Target, a response regulatory domain-containing protein from Bdellovibrionales bacterium GWA2_49_15: MAKLLFIDDDPDVHNLYGSFLRRRLHCQNISKYNRNSVTACENGPQAMALLKENPNFDLIVCDYCIPLKNGGDVWKYVRAHNPEIPFVLFTSQSLEELPEFDASFHGAGNVWLKKPAPPEKLLQIINSLLSEKTTSIFMS

Starting binder, a 67-residue minibinder: MSKKSIRRRLKRIKRMLKHLSGATARHVRTILRYVGRYAEAGEMPEEKLDDFIDYIFEIIEEDLKKQ

The predicted pose of the binder on its target:
């Protein structure tokens, strides 16, 4: 079962990408007894609370421009507390404008995906990252 | 591929909305609104727009099969 945390304050993003991922990840049936889940949240503090309560998320998709604490603050929290969780920065901002996402982001198997992106592109990235995580565990 | 092909497919989508279930029609309108915001900002390349349109047709086909 893949547990995704999707952090974005735009309800249209959750409607579009969240619905797509729930449909497509479920249809792929990664495990016959597991249900893939997409947990939606809309701000940085909410995301941090969810990560603290449920440290077993398999992947994070996070926008940069979210209320209260931005995607950079979420990234710093993940790096400090859950560094094994792949992080997808899904934002309309260019990565070069976001100093929080330095060499430590690039060297850890994280991905920047610039909005807008077709939902299939996001799915391909998520599947690749989830596959690499599984392969790394078994091969090491 | 071409601007003419994109316009033709969008026109077809708009004609099909009246044949969809209410939930599916709302979902398609959400996608169109999202895509439109980026297109108005000049941030929607034609190849990306084609991919969004492909997804919309997938949703429409699934809805029509259920009817």

The target site combines a helical face (Pro11 to Arg24), nearby Asp10 and a proline-rich stretch (Lys115 to Pro119). The binder meets it mainly through helices 2 and 3. Nothing here was made or tested, so all structures and binding effects are predictions. Changes are always in the binder, and the baseline is the best design so far.

## Mutant 1

Q: Tyr34 touches target Val13, Leu16 and Tyr17, hydrogen-bonding to the last, while Phe52 covers target Pro116 to Pro119. What does Tyr34→Phe + Phe52→Val do?

A: It scores far below the starting design, with no reliable pose. Losing a hydroxyl at 34, a ring at 52 or both may be responsible.

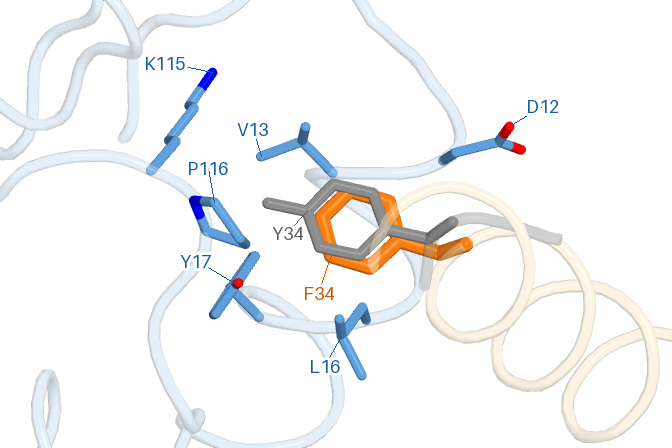
Tyr34→Phe near target Val13, Leu16 and Tyr17, with the old side chain gray, the new orange and the target blue. Only one of the repeated predictions is pictured each time, with dashes for its possible hydrogen bonds; the discussion ignores those that don't recur across predictions.

## Mutant 2

Q: Besides those two aromatics, the binder's loop residue Met44 rests on target Pro116. How does Tyr34→Leu + Met44→Gln + Phe52→Tyr fare?

A: It is predicted to weaken binding greatly, and its placement is uncertain. Leucine lacks tyrosine's ring and hydroxyl, and the other changes add polarity against prolines, so any could contribute.

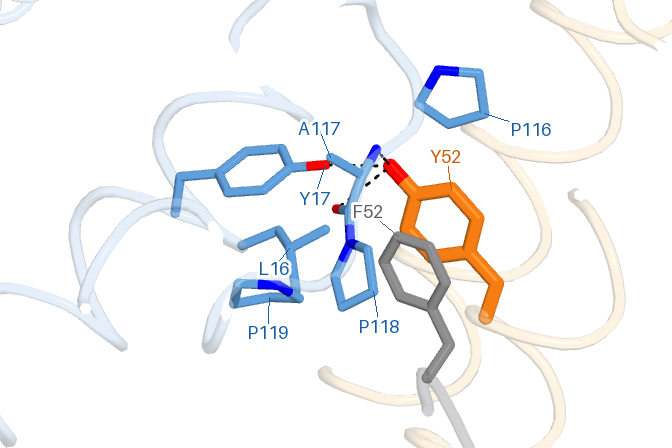
Phe52→Tyr beside target Pro116 to Pro119.

## Mutant 3

Q: Thr30 touches target Asp12 and Asn15, and Ile31 touches target Leu16. Tyr55 meets target Leu16, Phe20, Pro119 and Arg23, while Glu58 pairs with target Arg24. What follows from Thr30→Asn + Ile31→Val + Tyr55→Leu + Glu58→Ser?

A: The mutant scores below the baseline and cannot be placed with confidence. Reduced nonpolar contact and the removal of an acid are plausible causes.

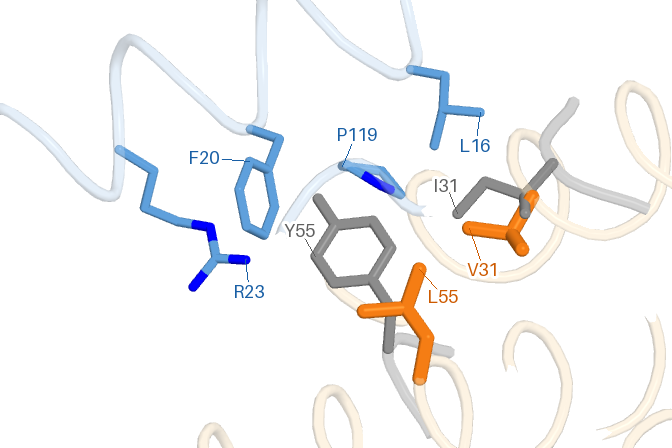
Tyr55→Leu + Ile31→Val near target Leu16, Phe20 and Arg23.

## Mutant 4

Q: Asp51 lies against target Pro118, and Lys66 has no lasting target contact. What is expected of Asp51→Ile + Lys66→Ala?

A: Binding is predicted to weaken, and no dependable pose emerges. Isoleucine might seem a natural partner for proline, so the contacts leave this unexplained.

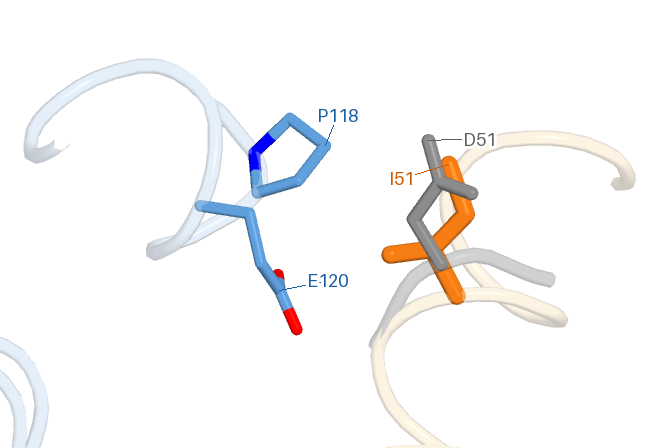
Asp51→Ile near target Pro118 and Glu120.

## Mutant 5

Q: Thr30 sits against target Asp12 and Asn15. Ile59 grazes target Arg23, with which Glu62 forms a salt bridge. How does Thr30→Ser + Ile59→Val + Glu62→Asp compare?

A: It scores above the starting design and becomes the baseline. Ser30 hydrogen-bonds to target Asp12 and Asn15, His27 adds a backbone bond to that asparagine, and Phe52 reaches target Leu16. These gains may outweigh losses at target Arg23, which Val59 and Asp62 only brush and Tyr55 no longer hydrogen-bonds to.

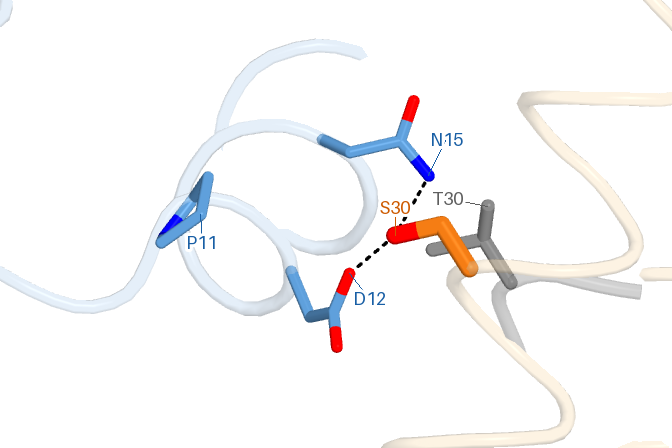
Thr30→Ser beside target Asp12 and Asn15.

## Mutant 6

Q: Glu43 skims target Pro116, and Phe52 contacts target Leu16 and Ala117 to Pro119. What about Glu43→Arg + Phe52→Tyr?

A: The pair scores below the baseline. Arg43 hydrogen-bonds to the backbone of target Ser92, and Tyr52 to target Tyr17 and the Ala117 backbone. Extra bonds need not help: burying a hydroxyl in this nonpolar patch may cost more than it returns.

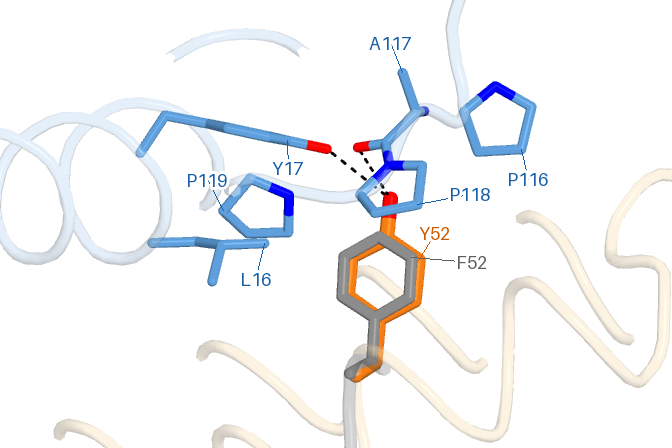
Phe52→Tyr among target Leu16, Tyr17 and Ala117 to Pro119.

## Mutant 7

Q: His27 hydrogen-bonds to target Asn15, Asp51 touches target Pro118, and Val59 grazes target Arg23. Does His27→Met + Asp51→Ser + Val59→Asp matter?

A: It scores about level with the baseline, which stays. Met27 lies against target Asn15 and Ser19, Ser51 keeps the proline contact, and Asp59 forms a salt bridge with target Arg23. These new contacts may simply offset the lost hydrogen bonds.

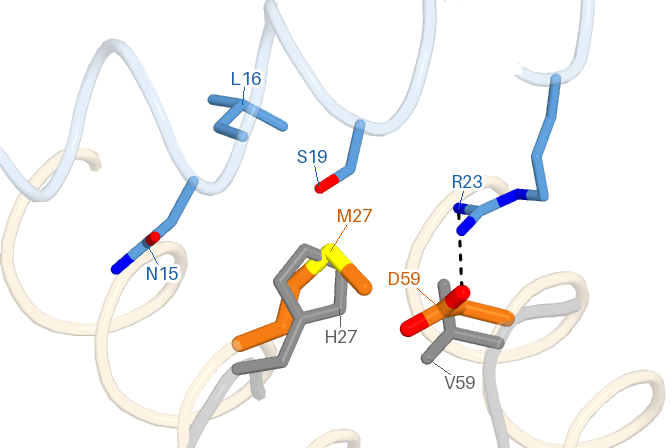
His27→Met + Val59→Asp near target Asn15, Ser19 and Arg23.

## Mutant 8

Q: Ile31 and Tyr55 both touch target Leu16. Tyr55 also contacts target Phe20 and bonds to its backbone, while Val59 brushes target Arg23. What does Ile31→Lys + Tyr55→Trp + Val59→Ile bring?

A: Much weaker binding is predicted, without a trustworthy pose. A charge beside leucine or a bulkier ring at 55 could each disrupt the fit.

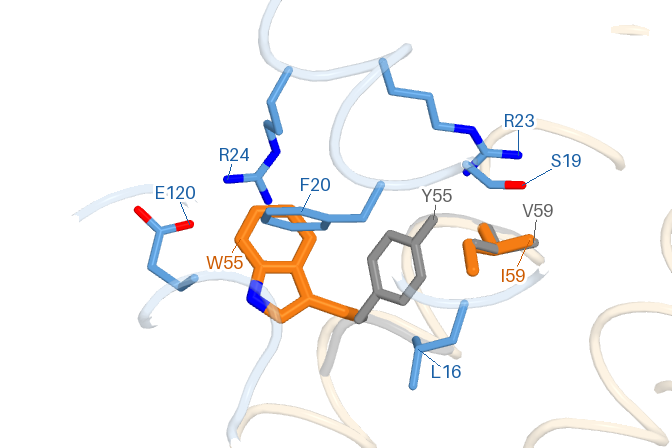
Tyr55→Trp + Val59→Ile overlaid on the earlier pose, near target Leu16, Phe20 and Arg23.

## Mutant 9

Q: Arg33 forms a salt bridge with target Asp12, and Arg37 with target Asp10 and Asp12. Tyr55 lies on target Leu16 and Phe20. How does Arg33→Tyr + Arg37→Lys + Tyr55→Val score?

A: Far below the baseline, with its position unresolved. Removing a positive charge near the aspartates and shrinking residue 55 probably undermine separate parts of the interface.

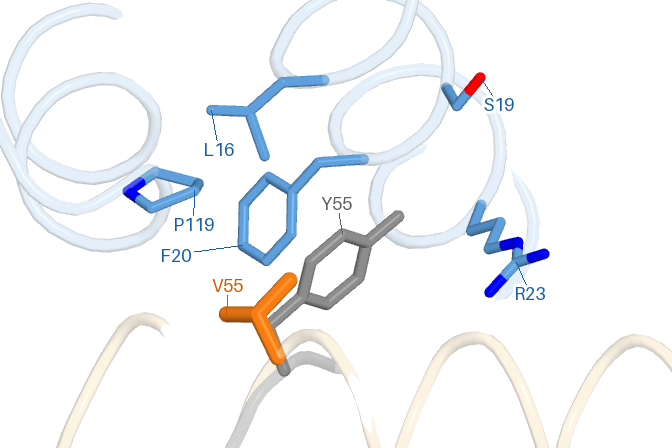
Tyr55→Val overlaid on the earlier pose, near target Leu16 and Phe20.

## Mutant 10

Q: Tyr34 contacts target Val13, Leu16 and Tyr17, and Tyr38 covers target Lys115 and Pro116. What happens with Tyr34→Met + Tyr38→Val?

A: The changes are predicted to weaken binding sharply, leaving no credible pose. Both side chains remain hydrophobic, which suggests that ring shape or a hydroxyl matters at one or both positions.

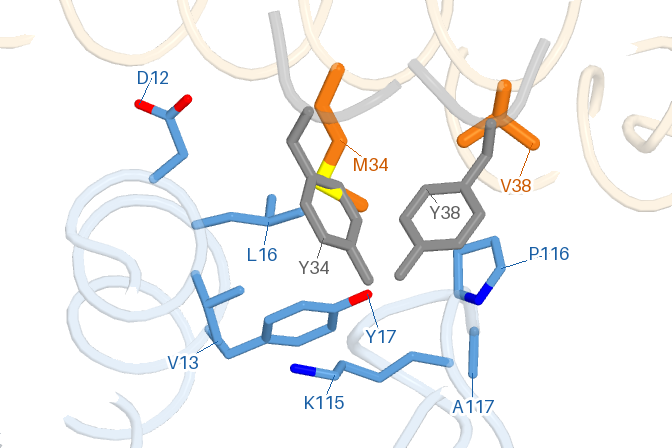
Tyr34→Met + Tyr38→Val near target Leu16, Tyr17, Lys115 and Pro116.

## Mutant 11

Q: Lys18, in helix 1, makes no steady target contact, whereas His27 touches and hydrogen-bonds to target Asn15. Where does Lys18→Pro + His27→Ile land?

A: Far above the baseline, which it replaces. Pro18 stays off the target, and Ile27 only skims target Asn15 and Ser19. However, Ser30 gains contact with target Asp12, and Tyr55 hydrogen-bonds to target Ser19 and leans on Arg23. The binder may be seated better, though neither change can be credited alone.

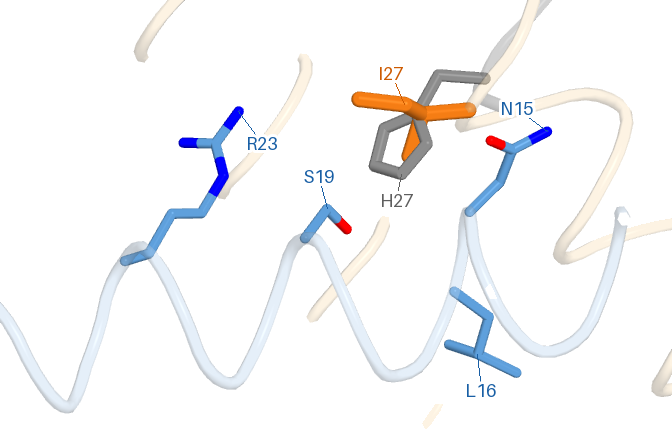
His27→Ile near target Asn15 and Ser19.

## Mutant 12

Q: Lys48 touches target Pro118 and bonds to the Pro116 backbone. The binder's Met16, Glu40 and Ile56 have no steady target contact. What comes of Met16→Leu + Glu40→Lys + Lys48→Glu + Ile56→Ala?

A: The set is predicted to strengthen binding and is carried forward. Glu48 keeps the proline contact without the hydrogen bond, and the others remain off the target. The contacts do not account for the gain.

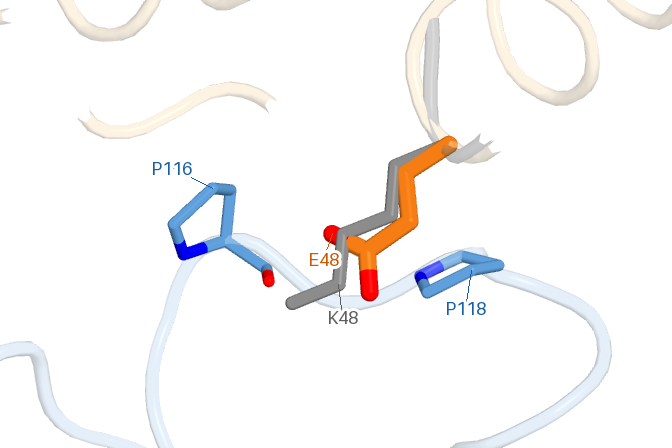
Lys48→Glu beside target Pro116 and Pro118.

## Mutant 13

Q: Ile27 now rests on target Ser19. Glu43 grazes target Pro116, Met44 lies against it, and Glu48 touches target Pro118. How does Ile27→Glu + Glu43→Met + Met44→Glu + Glu48→Arg perform?

A: It scores far below the baseline. Glu27 gains a salt bridge to target Arg23, but the other three leave the target. Tyr34, Tyr38 and Phe52 also lose target Val13, Lys115 and Ala117, respectively. Loosening around the prolines likely outweighs the new charge pair.

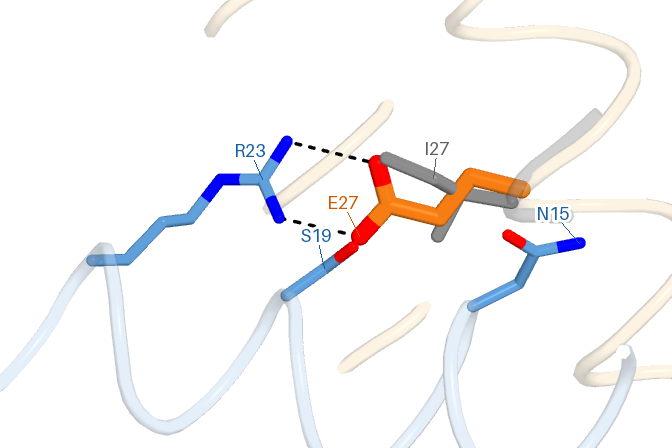
Ile27→Glu near target Ser19 and Arg23.

## Mutant 14

Q: Arg26 brushes target Asn15, Ser30 bonds to target Asp12 and Asn15, Ile31 touches target Leu16, and Tyr38 covers target Lys115 and Pro116. What does Arg26→Gln + Ser30→His + Ile31→Glu + Tyr38→Thr yield?

A: Predicted binding weakens greatly, and the pose is unreliable. Crowding at 30, a charge against leucine and the missing ring at 38 are all possible reasons.

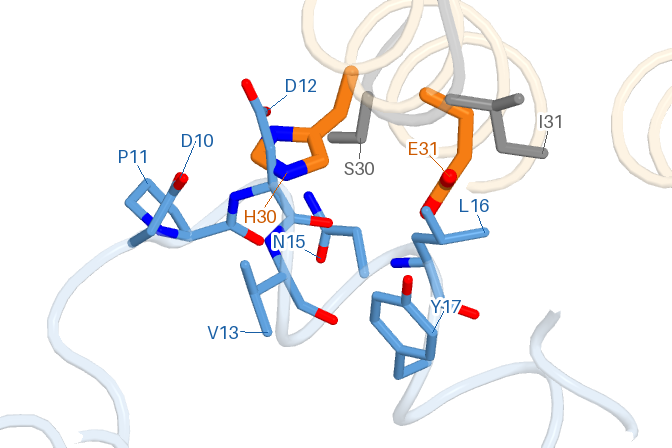
Ser30→His + Ile31→Glu overlaid on the earlier pose, near target Asp12, Asn15 and Leu16.

## Mutant 15

Q: Arg37 pairs with target Asp10, Glu48 touches target Pro118, and Glu58 pairs with target Arg24. What is the effect of Arg37→Lys + Glu48→Gly + Glu58→Arg?

A: The mutant scores below the baseline. Lys37 keeps the salt bridge, but Gly48 hardly reaches the proline and Arg58 sits close to target Arg24, probably repelling it. Tyr55 also trades its contacts with target Ser19 and Arg23 for a bond to the Leu16 backbone.

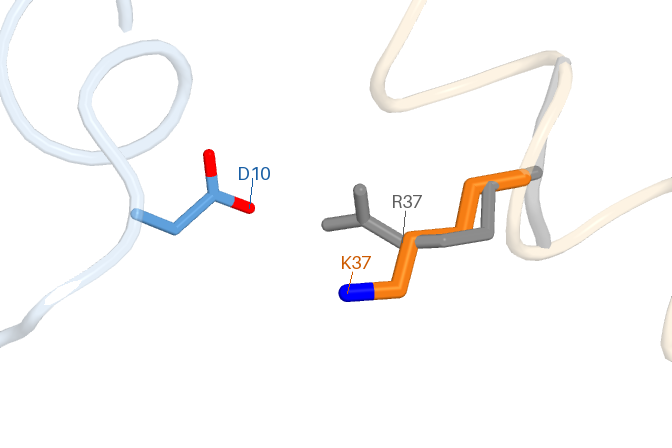
Arg37→Lys beside target Asp10.

## Mutant 16

Q: Arg26 and Val59 lightly touch target Asn15 and Arg23, respectively. How does Arg26→Met + Val59→Thr turn out?

A: It is predicted to weaken binding. Met26 settles against target Asn15 and Thr59 hydrogen-bonds to target Arg23, but Tyr55 loses that arginine. The ring's contact may be worth more than these additions.

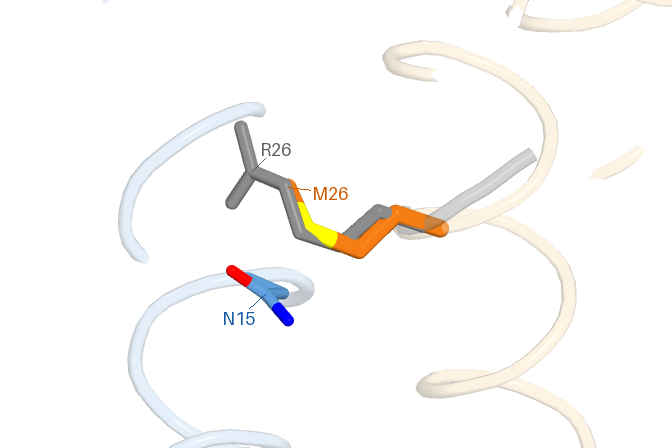
Arg26→Met beside target Asn15.

## Mutant 17

Q: Arg33 and Glu58 form salt bridges with target Asp12 and Arg24, while Glu43 and Val59 graze target Pro116 and Arg23. What about Arg33→Met + Glu43→Phe + Glu58→Thr + Val59→Leu?

A: This combination scores below the baseline. Met33, Phe43 and Thr58 only skim target Asp12, Pro116 and Arg23, respectively. Leu59 lies against that arginine, which apparently cannot make up for the lost salt bridges.

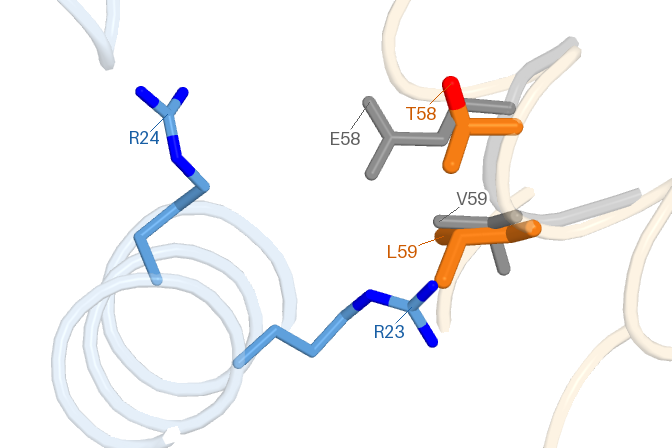
Glu58→Thr + Val59→Leu near target Arg23 and Arg24.

## The best design

Mutant 12, which also carries the changes of mutants 5 and 11, is the best overall. It scores far above the start and has a confidently predicted interface.

Its sequence is: MSKKSIRRRLKRIKRLLPHLSGATARIVRSILRYVGRYAKAGEMPEEELDDFIDYAFEVIEDDLKKQ

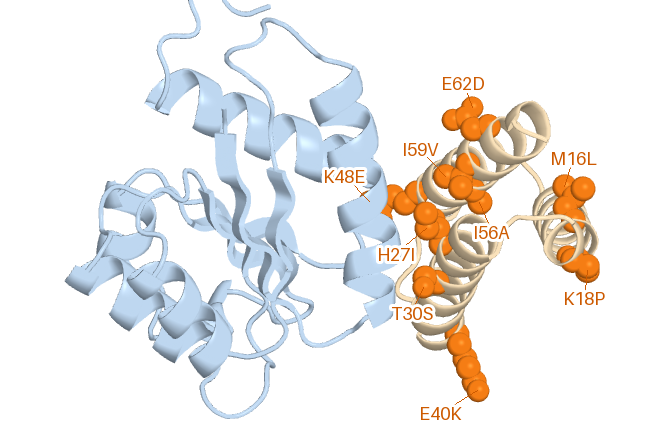
The final complex, with the target pale blue, the binder pale orange and side chains that differ from the start as orange spheres.

## What this target wants

The predictions favor an aromatic and nonpolar center. Binder Tyr34 meets target Val13, Leu16, Tyr17 and Pro116, and Ile31 adds contact with target Leu16. Phe52 spans target Leu16 and Ala117 to Pro119, while Tyr55 engages target Ser19, Phe20 and Arg23. Tyr38 and Met44 cover target Pro116, with Glu48 and Asp51 against target Pro118.

Around this center, they favor complementary charges: binder Arg33 and Arg37 facing target Asp12 and Asp10, and binder Glu58 and Asp62 facing target Arg24 and Arg23. A small hydrogen-bonding residue at 30 suits target Asp12 and Asn15, and nonpolar Ile27 fits beside target Ser19.

Since changes always came in groups, the cautions for single positions are inferences. The predictions argue against replacing the aromatics at 34, 38, 52 and 55, even with other rings. They also disfavor charge at 31, polar residues at 44, a positive residue at 58, and new polar bonds gained at the expense of the central packing.